Biochemist: The target is a PTS EIIA type-4 domain-containing protein from Clostridia: MVAFVITGHNHFASGMISAVEMIMGEQKNVGIVDFLPEDDINVLDRKLMESFEKLDTTEGVIIFADLPGGSPFNRSMVMLAENPKFNIHVLSGTNLPLLVEALNARTYTSGVSQMIADLVNISSSTIVYGNKMLEDHMGKE

The starting binder is a nanobody: EVQLVESGGGLVQTGDSLRLSCAASGSDISRGSMAWFRQAPGKQRELVARVSLLGIKLYADFAKVRFTISRDTAKQTVYLQMSSLRPEDTAVYYCAVASNNEAYWGQGTQVTVSS

Computed backbone of the complex, before any changes:
């Protein structure tokens, strides 16, 4: 299965995996990289590299970063460019539904590129306006 | 242990409709996604459609218009409504459940669409 690394500011990554585990139970082949307030770029790079070295990366890696243009995202893009052997792919704007979808899909989806395309395709469905759901349930479309 | 029971396959004519059903049982499948895959002779197995535990649906391009996936969460059953069937839809259709870091597969049901 494709390796996942979750990374973000402060406890974004550890917070996300804690919620995932409540919903779906323990997940295998997932790395967690928090960019803490005391961390600099060198510490972040080391944490990212340690995750790649510990995970089964034979089917590639998807990095789920919090914010586009933030340090976790930017350093992940550097890791992608400098480490072609891991077959790294980077997504930003990670939310809990996107992670849940990705974790379910990787057990039967072939190829990391198809998985990325599918995740991007469904990304707009991960945000739900609850008032609209109520209107649709009542048949007011 | 997850068990998958598929039904609804058969021989039909071009233009017909067919509804596939898959009932799943086992602990923890309420936290999984359910999907339909198909495999035609000499081809690799391919996704037809999936619906996640969140209700998010994904269709292969060939299925977007003609097929509808649905899930009855209470019965842990997934359906595939196929309409305007074509000879190229002829395949073995497999139900799948992704749960607990694993995928579980049904035995498959044959769908044959004649000219």
């Amino acid at each position: 299965m494709v390796a996942f690394v979750i990374t973000g500011h402060n406890h974004f990554a550890s917070g996300m995996i804690s919620a995932v585990e409540m919903i779906m139970g323990e997940q295998k082949n997932v790395g967690i990289v928090d960019f803490l307030p005391e961390d600099d770029i060198n510490v972040l790079d080391r944490k990212l590299m340690e995750s790649f070295e510990k995970l089964d990366t034979t089917e590639g890696v998807i990095i789920f970063a919090d914010l586009p243009g933030g340090s976790p995202f930017n350093r992940s893009m550097v890791m992608l460019a400098e480490n072609p052997k891991f077959n790294i792919h980077v997504l930003s704007g990670t939310n809990l539904p996107l992670l849940v979808e990705a974790l379910n899909a990787r057990t039967y989806t072939s190829g990391v590129s198809q998985m990325i395309a599918d995740l991007v395709n469904i990304s707009s469905s991960t945000i739900v306006y609850g008032n609209k759901m109520l209107e649709d349930h009542m048949g007011k479309e | 242990e997850v068990q998958l029971v598929e039904s609804g396959g058969g021989l039909v004519q071009t233009g017909d409709s067919l509804r596939l059903s898959c009932a799943a049982s086992g602990s923890d499948i309420s936290r999984g996604s359910m999907a339909w895959f198909r495999q035609a002779p000499g081809k690799q197995r391919e996704l037809v459609a999936r619906v996640s535990l969140l209700g998010i649906k994904l269709y292969a391009d060939f299925a977007k218009v003609r097929f509808t996936i649905s899930r009855d969460t209470a019965k842990q059953t997934v359906y595939l409504q196929m309409s305007s069937l074509r000879p190229e839809d002829t395949a073995v259709y497999y139900c799948a459940v992704a749960s607990n870091n694993e995928a579980y597969w049904g035995q498959g049901t044959q769908v044959t669409v004649s000219s």

Where do they meet?

Structural biologist: Mainly on target helices bearing V100, E101, N104, T107, Y108 and I122, with a loop around G25 to K28 alongside. Numbering runs sequentially along each chain, without an antibody scheme. All structures and binding effects here are computed, and none has been checked by experiment.

Biochemist: The first mutant has L54P, A98F and A103I. Binder L54 originally touches target P97 and V100, A98 touches N104 and Y108, and A103 touches T107 and Y108. What happens?

Structural biologist: It is strongly disfavored by the calculation, and no reliable pose emerges. Phenylalanine may crowd target N104 and Y108, though the other swaps could also be responsible.

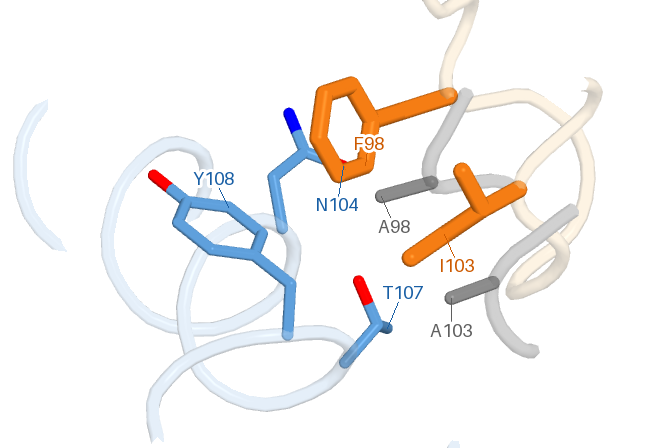
A98F and A103I near target N104, T107 and Y108, with old side chains gray, new ones orange and target residues blue. In every panel, a dashed line is a polar contact in that particular model; the text goes by what most predictions agree on, which may be fewer bonds.

Biochemist: What about I56L with A103L? In CDR2, I56 lies against target E101, I122, S125 and T126, while A103 meets T107 and Y108.

Structural biologist: That pair is disfavored. L56 keeps only E101 and S125, and L103 only Y108. Despite new hydrogen bonds to Y108 elsewhere, binder N101 loses target Q27 and K28, suggesting that the leucines shift the fit.

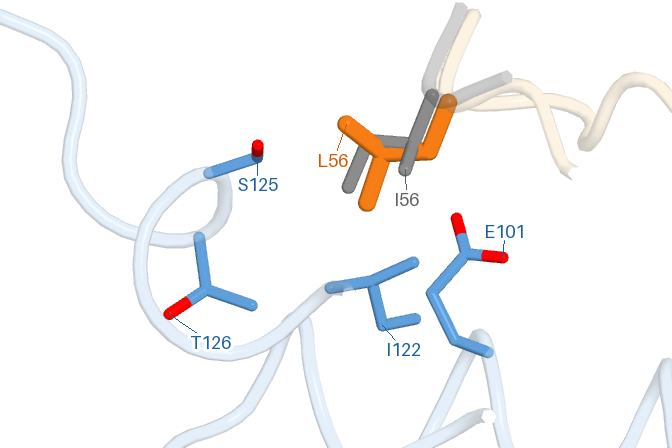
I56L beside target E101, I122, S125 and T126.

Biochemist: And G32R, R50I and L54I? Binder G32 grazes target N104, R50 touches Y108 and forms a salt bridge with D118, and L54 covers P97 and V100.

Structural biologist: The calculation strongly disfavors them, so the start remains the running best. The binder cannot be placed with confidence, perhaps partly because isoleucine cannot replace the salt bridge.

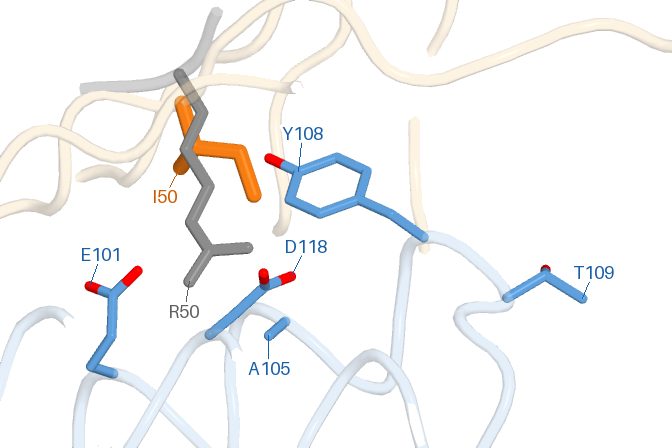
R50I with target E101, Y108 and D118.

Biochemist: Next come S33D, G55N and N100L. In CDR1, S33 touches target N104 and hydrogen-bonds to Y108. Binder G55 has no stable contact, and N100 only brushes target M24.

Structural biologist: This mutant is favored and becomes the running best. D33 hydrogen-bonds to both N104 and Y108, while N55 and L100 add no contacts. Binder L54 gains target E101, although A35 and R50 lose Y108. Aspartate plausibly helps by accepting bonds from both an amide and a hydroxyl, but its effect is not isolated.

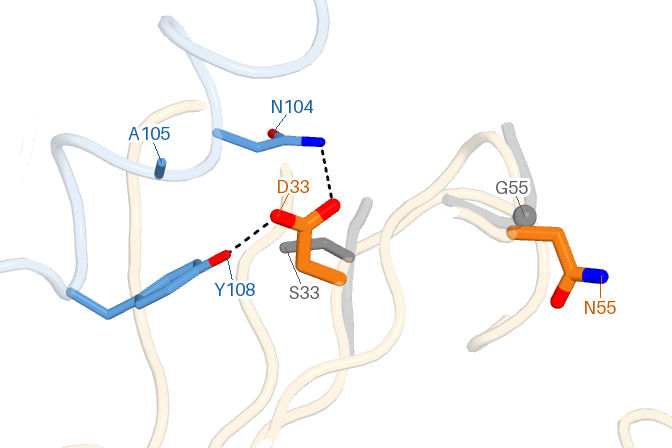
S33D and G55N, shown with target N104, A105 and Y108.

Biochemist: From there, what do R50H, L54M and A103I do? Binder R50 now pairs with target E101, L54 touches P97, V100 and E101, and A103 still meets T107 and Y108.

Structural biologist: They are heavily disfavored, with no dependable pose. Histidine is shorter than arginine and mostly neutral, so a lost salt bridge is one possible cause.

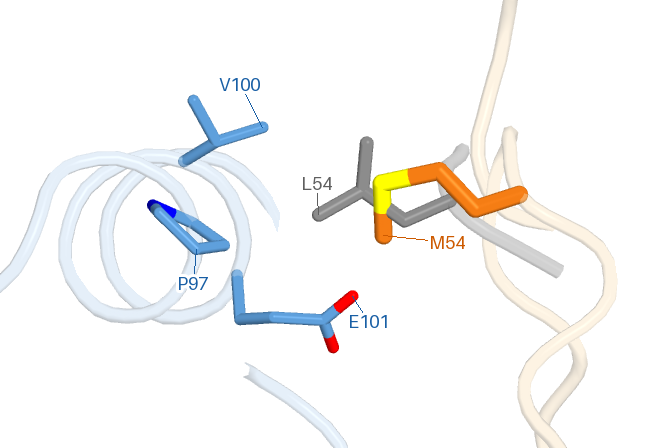
L54M laid onto the earlier design's pose, near target P97, V100 and E101.

Biochemist: How about L53M, A98S and S99G? Binder L53 rests on target V100, A98 on N104 and Y108, and S99 has no consistent partner.

Structural biologist: The calculation favors this set, and all three swaps carry forward. M53 keeps V100, while S98 retains alanine's contacts and adds a hydrogen bond to N104. G99 skims N104 and T107, and binder L100 reaches target G25. The hydroxyl probably helps by adding a bond with little bulk, though glycine may also let CDR3 settle.

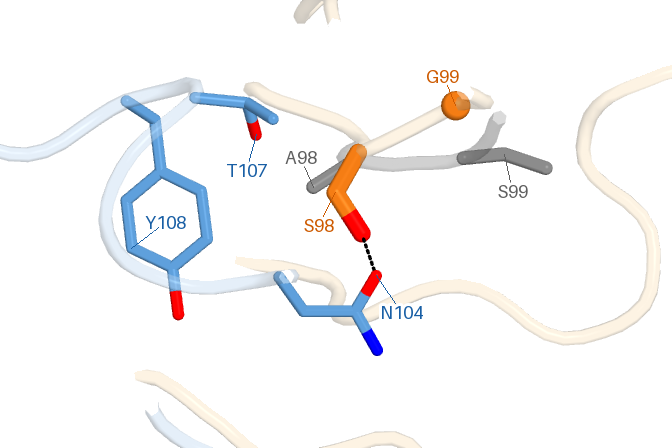
A98S and S99G beside target N104, T107 and Y108.

Biochemist: Now take S52N, L54I and A103K. Binder S52 hydrogen-bonds to target E101, L54 meets P97, V100 and E101, and A103 sits against T107 and Y108.

Structural biologist: This mutant is strongly disfavored. Its placement is too uncertain to read contacts, but larger residues at 52 or 103, or altered branching at 54, may fit poorly.

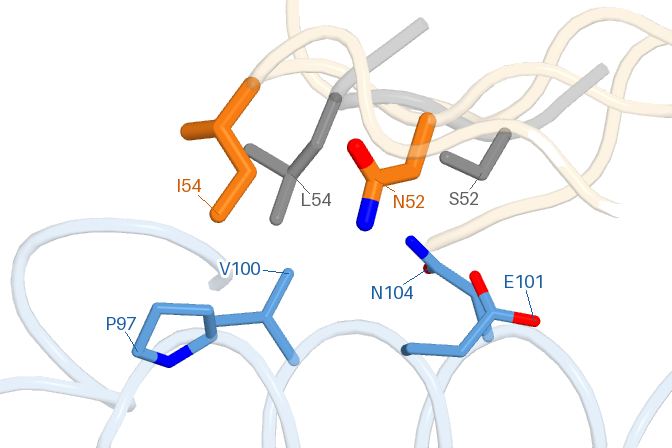
L54I and S52N near target P97, V100, E101 and N104.

Biochemist: And S52R with S98Q? Those serines hydrogen-bond to target E101 and N104, respectively.

Structural biologist: The pair is disfavored by a wide margin and yields no convincing pose. Arginine could complement E101 in charge, but these positions may lack room for long side chains.

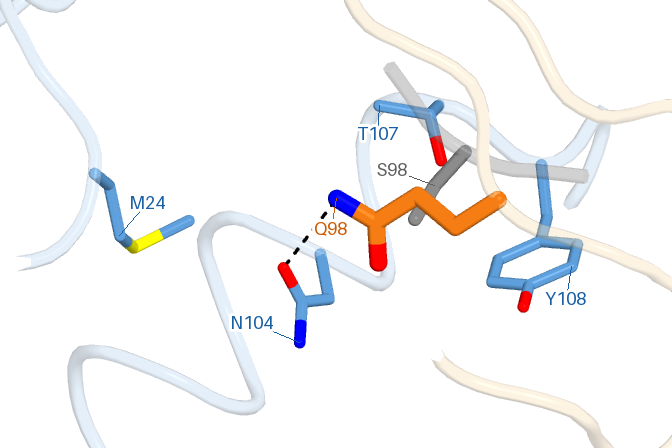
S98Q with target M24, N104, T107 and Y108.

Biochemist: What of D33E and S98A? Both old residues touch target N104 and Y108. D33 hydrogen-bonds to both, and S98 to N104.

Structural biologist: The calculation strongly disfavors it. Neither replacement hydrogen-bonds to N104, and E33 keeps its bond to Y108 but approaches the like charge of target E101. Some CDR2 packing also goes. Alanine served at 98 earlier, so I suspect repulsion from the longer acid compounds the lost bonds.

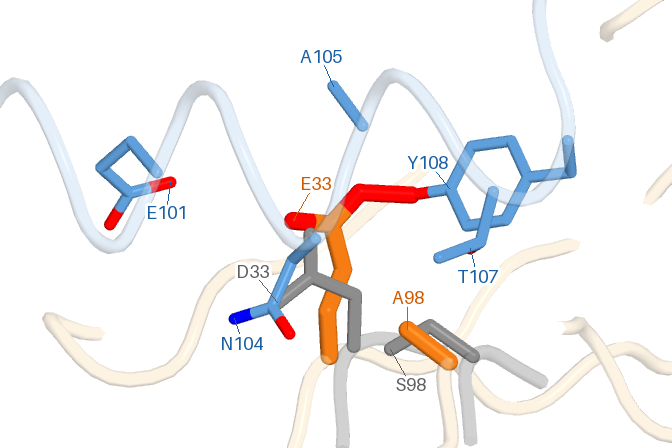
D33E and S98A near target E101, N104 and Y108.

Biochemist: Then D33V, M53T and E102Q? Binder D33 bonds to target N104 and Y108, M53 covers V100, and E102 hardly reaches T107.

Structural biologist: These are sharply disfavored, leaving no trustworthy pose. Valine cannot make aspartate's side-chain hydrogen bonds, and threonine offers V100 less nonpolar surface. Either could matter.

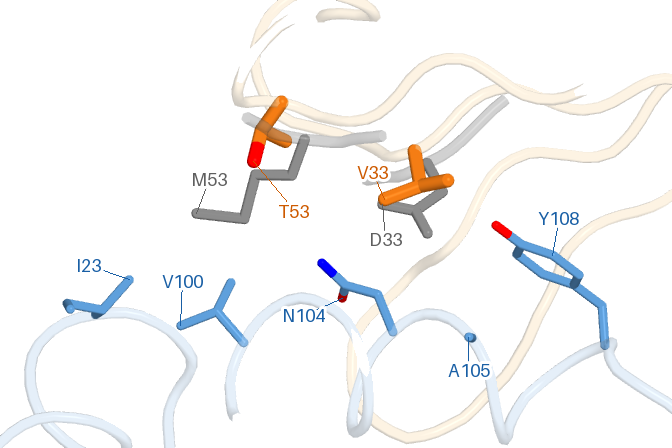
D33V and M53T with target V100, N104 and Y108.

Biochemist: How do G32L and L58H fare? Binder G32 has no lasting contact, while L58 lies against target D118 and I122.

Structural biologist: They are favored by the calculation, giving a new running best. H58 keeps I122 and hydrogen-bonds to target E101, while L32 finds no steady partner. The backbones of binder D33 and M34 now bond to Y108, and R50 to the backbone of E101, although L54 loses V100 and I56 loses S125. Histidine may suit this acidic patch, and L32 may shape CDR1 indirectly, but their effects cannot be separated.

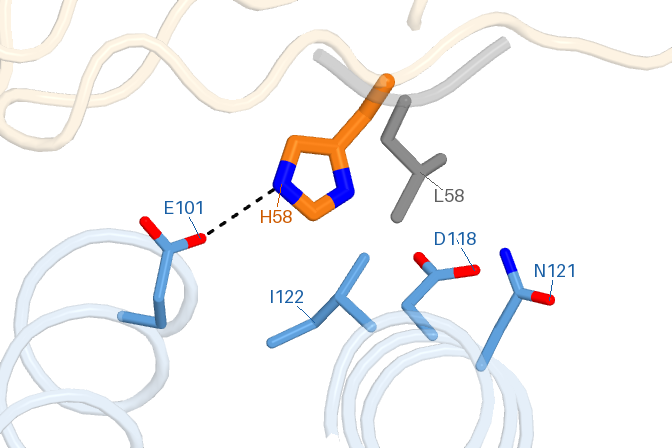
L58H beside target E101, D118, N121 and I122.

Biochemist: Next are R50E, I56L and A96V. Binder R50 pairs with target E101 and touches A105 and Y108, I56 meets E101 and I122, and A96 meets Y108.

Structural biologist: That combination is strongly disfavored. E50 hydrogen-bonds to Y108 but sits near target E101 and D118, and binder D33 also nears E101. L56 touches only S125, while V96 keeps Y108. The S52 bond to E101 and the CDR1 backbone bonds to Y108 disappear. Repulsion between acids is the likeliest explanation.

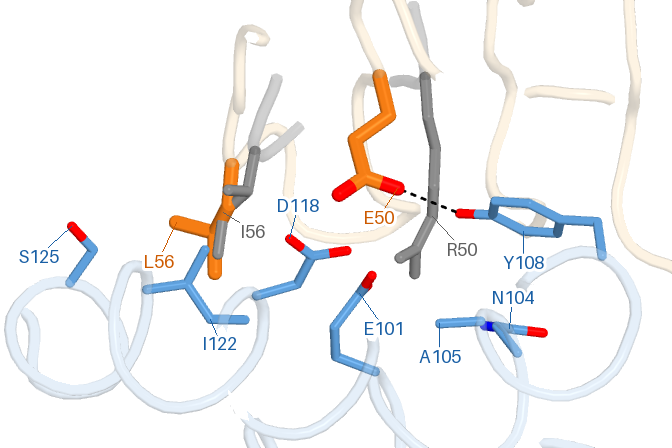
R50E and I56L among target E101, Y108, D118, I122 and S125.

Biochemist: And A35G with S98N? Binder A35 touches target Y108 again in the running best, and S98 now hydrogen-bonds to N104, T107 and, through its own backbone, Y108.

Structural biologist: The calculation heavily disfavors the pair and settles on no clear pose. Glycine removes a methyl group beside the tyrosine, and asparagine may be too large for serine's network.

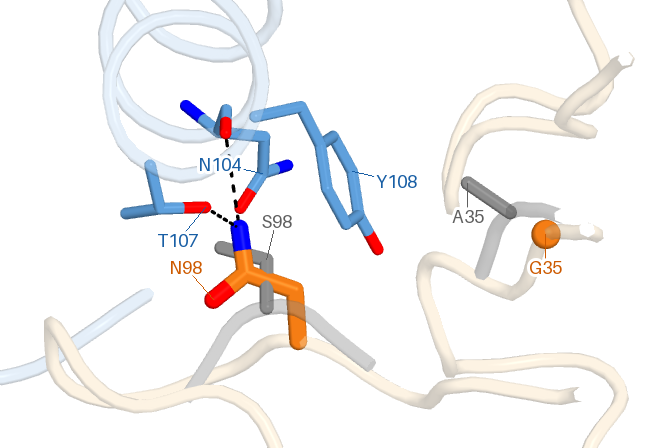
S98N and A35G near target N104, T107 and Y108.

Biochemist: What about M34I, R50Q and I56V? The binder's M34 backbone bonds to target Y108, R50 forms its salt bridge with E101, and I56 contacts E101 and I122.

Structural biologist: It is greatly disfavored, and the pose is unresolved. Losing the positive charge would fit the other results at 50, though each came with additional swaps.

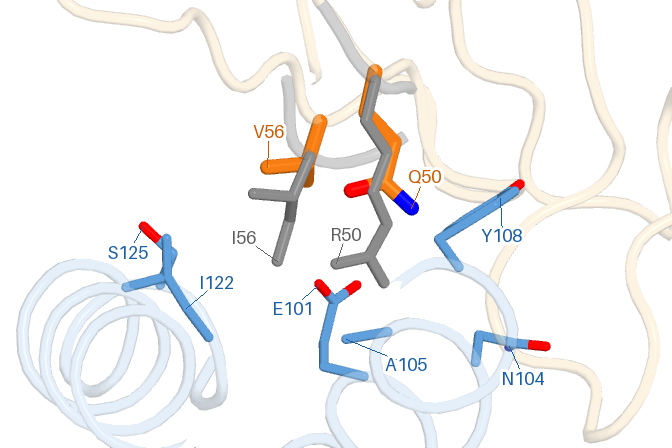
R50Q and I56V laid onto the earlier design's pose, with target E101, Y108 and I122.

Biochemist: Consider M53Y, S98R and N101Y. Binder M53 touches target V100, S98 bonds to N104, T107 and Y108, and N101 bonds to the backbone of E26 and K28.

Structural biologist: This mutant is strongly disfavored by the calculation. There is no reliable pose to inspect, but all three swaps add bulk, which could disrupt the close fit.

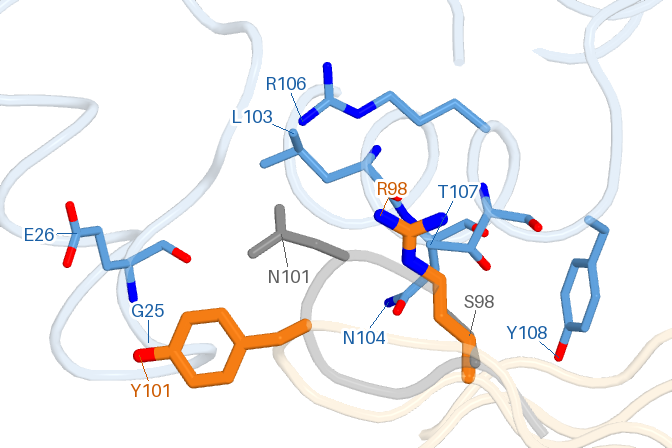
S98R and N101Y laid onto the earlier design's pose, near target E26, N104, T107 and Y108.

Biochemist: And M34I, S98G and N101G? Binder M34 bonds to target Y108, S98 to N104, T107 and Y108, and N101 holds the loop from E26 to K28.

Structural biologist: They are disfavored by a large margin. All three replacements make only glancing contacts, and binder D33 and R50 lose some of theirs. The glycines presumably cost the side-chain hydrogen bonds that anchor CDR3.

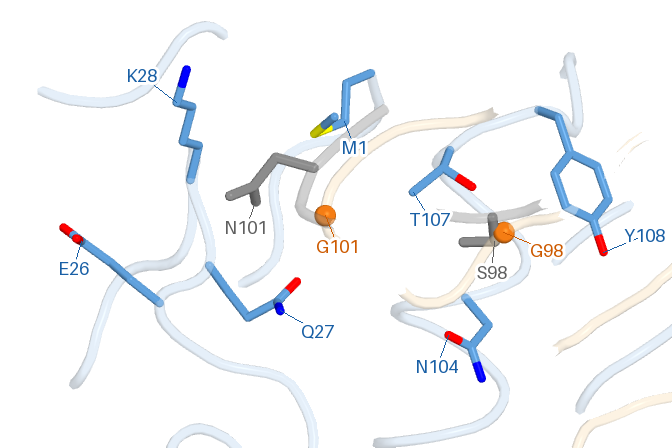
S98G and N101G with target E26, K28, N104, T107 and Y108.

Biochemist: Which design is best overall?

Structural biologist: The one carrying G32L, S33D, L53M, G55N, L58H, A98S, S99G and N100L. It is strongly favored over the start, and its interface is predicted with confidence: EVQLVESGGGLVQTGDSLRLSCAASGSDISRLDMAWFRQAPGKQRELVARVSMLNIKHYADFAKVRFTISRDTAKQTVYLQMSSLRPEDTAVYYCAVSGLNEAYWGQGTQVTVSS

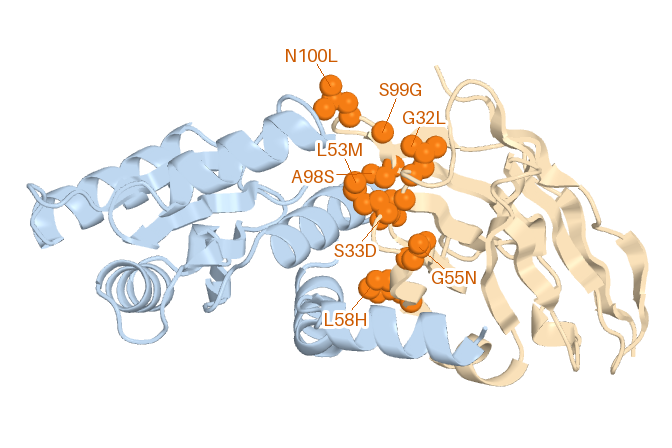
The final complex, with the target pale blue, the binder pale orange and side chains that differ from the start as orange spheres.

Biochemist: So what does this target want from a binder?

Structural biologist: The predictions favor short polar residues facing target N104 and Y108, namely aspartate at binder 33 and serine at 98, with A35, F37, A96 and A103 surrounding the tyrosine. Around target E101, they favor a positive charge at 50 and hydrogen bonds from S52 and H58. Nonpolar M53, L54 and I56 cover target V100, P97 and I122, while the amide of binder N101 holds the target loop's backbone.

They disfavor mutants that replace R50, bring an acid close to target E101, enlarge 52 or 103, reshape 54 or 56, or give 98 a longer side chain or none. Because the swaps always come in groups, these preferences for individual positions remain inferences.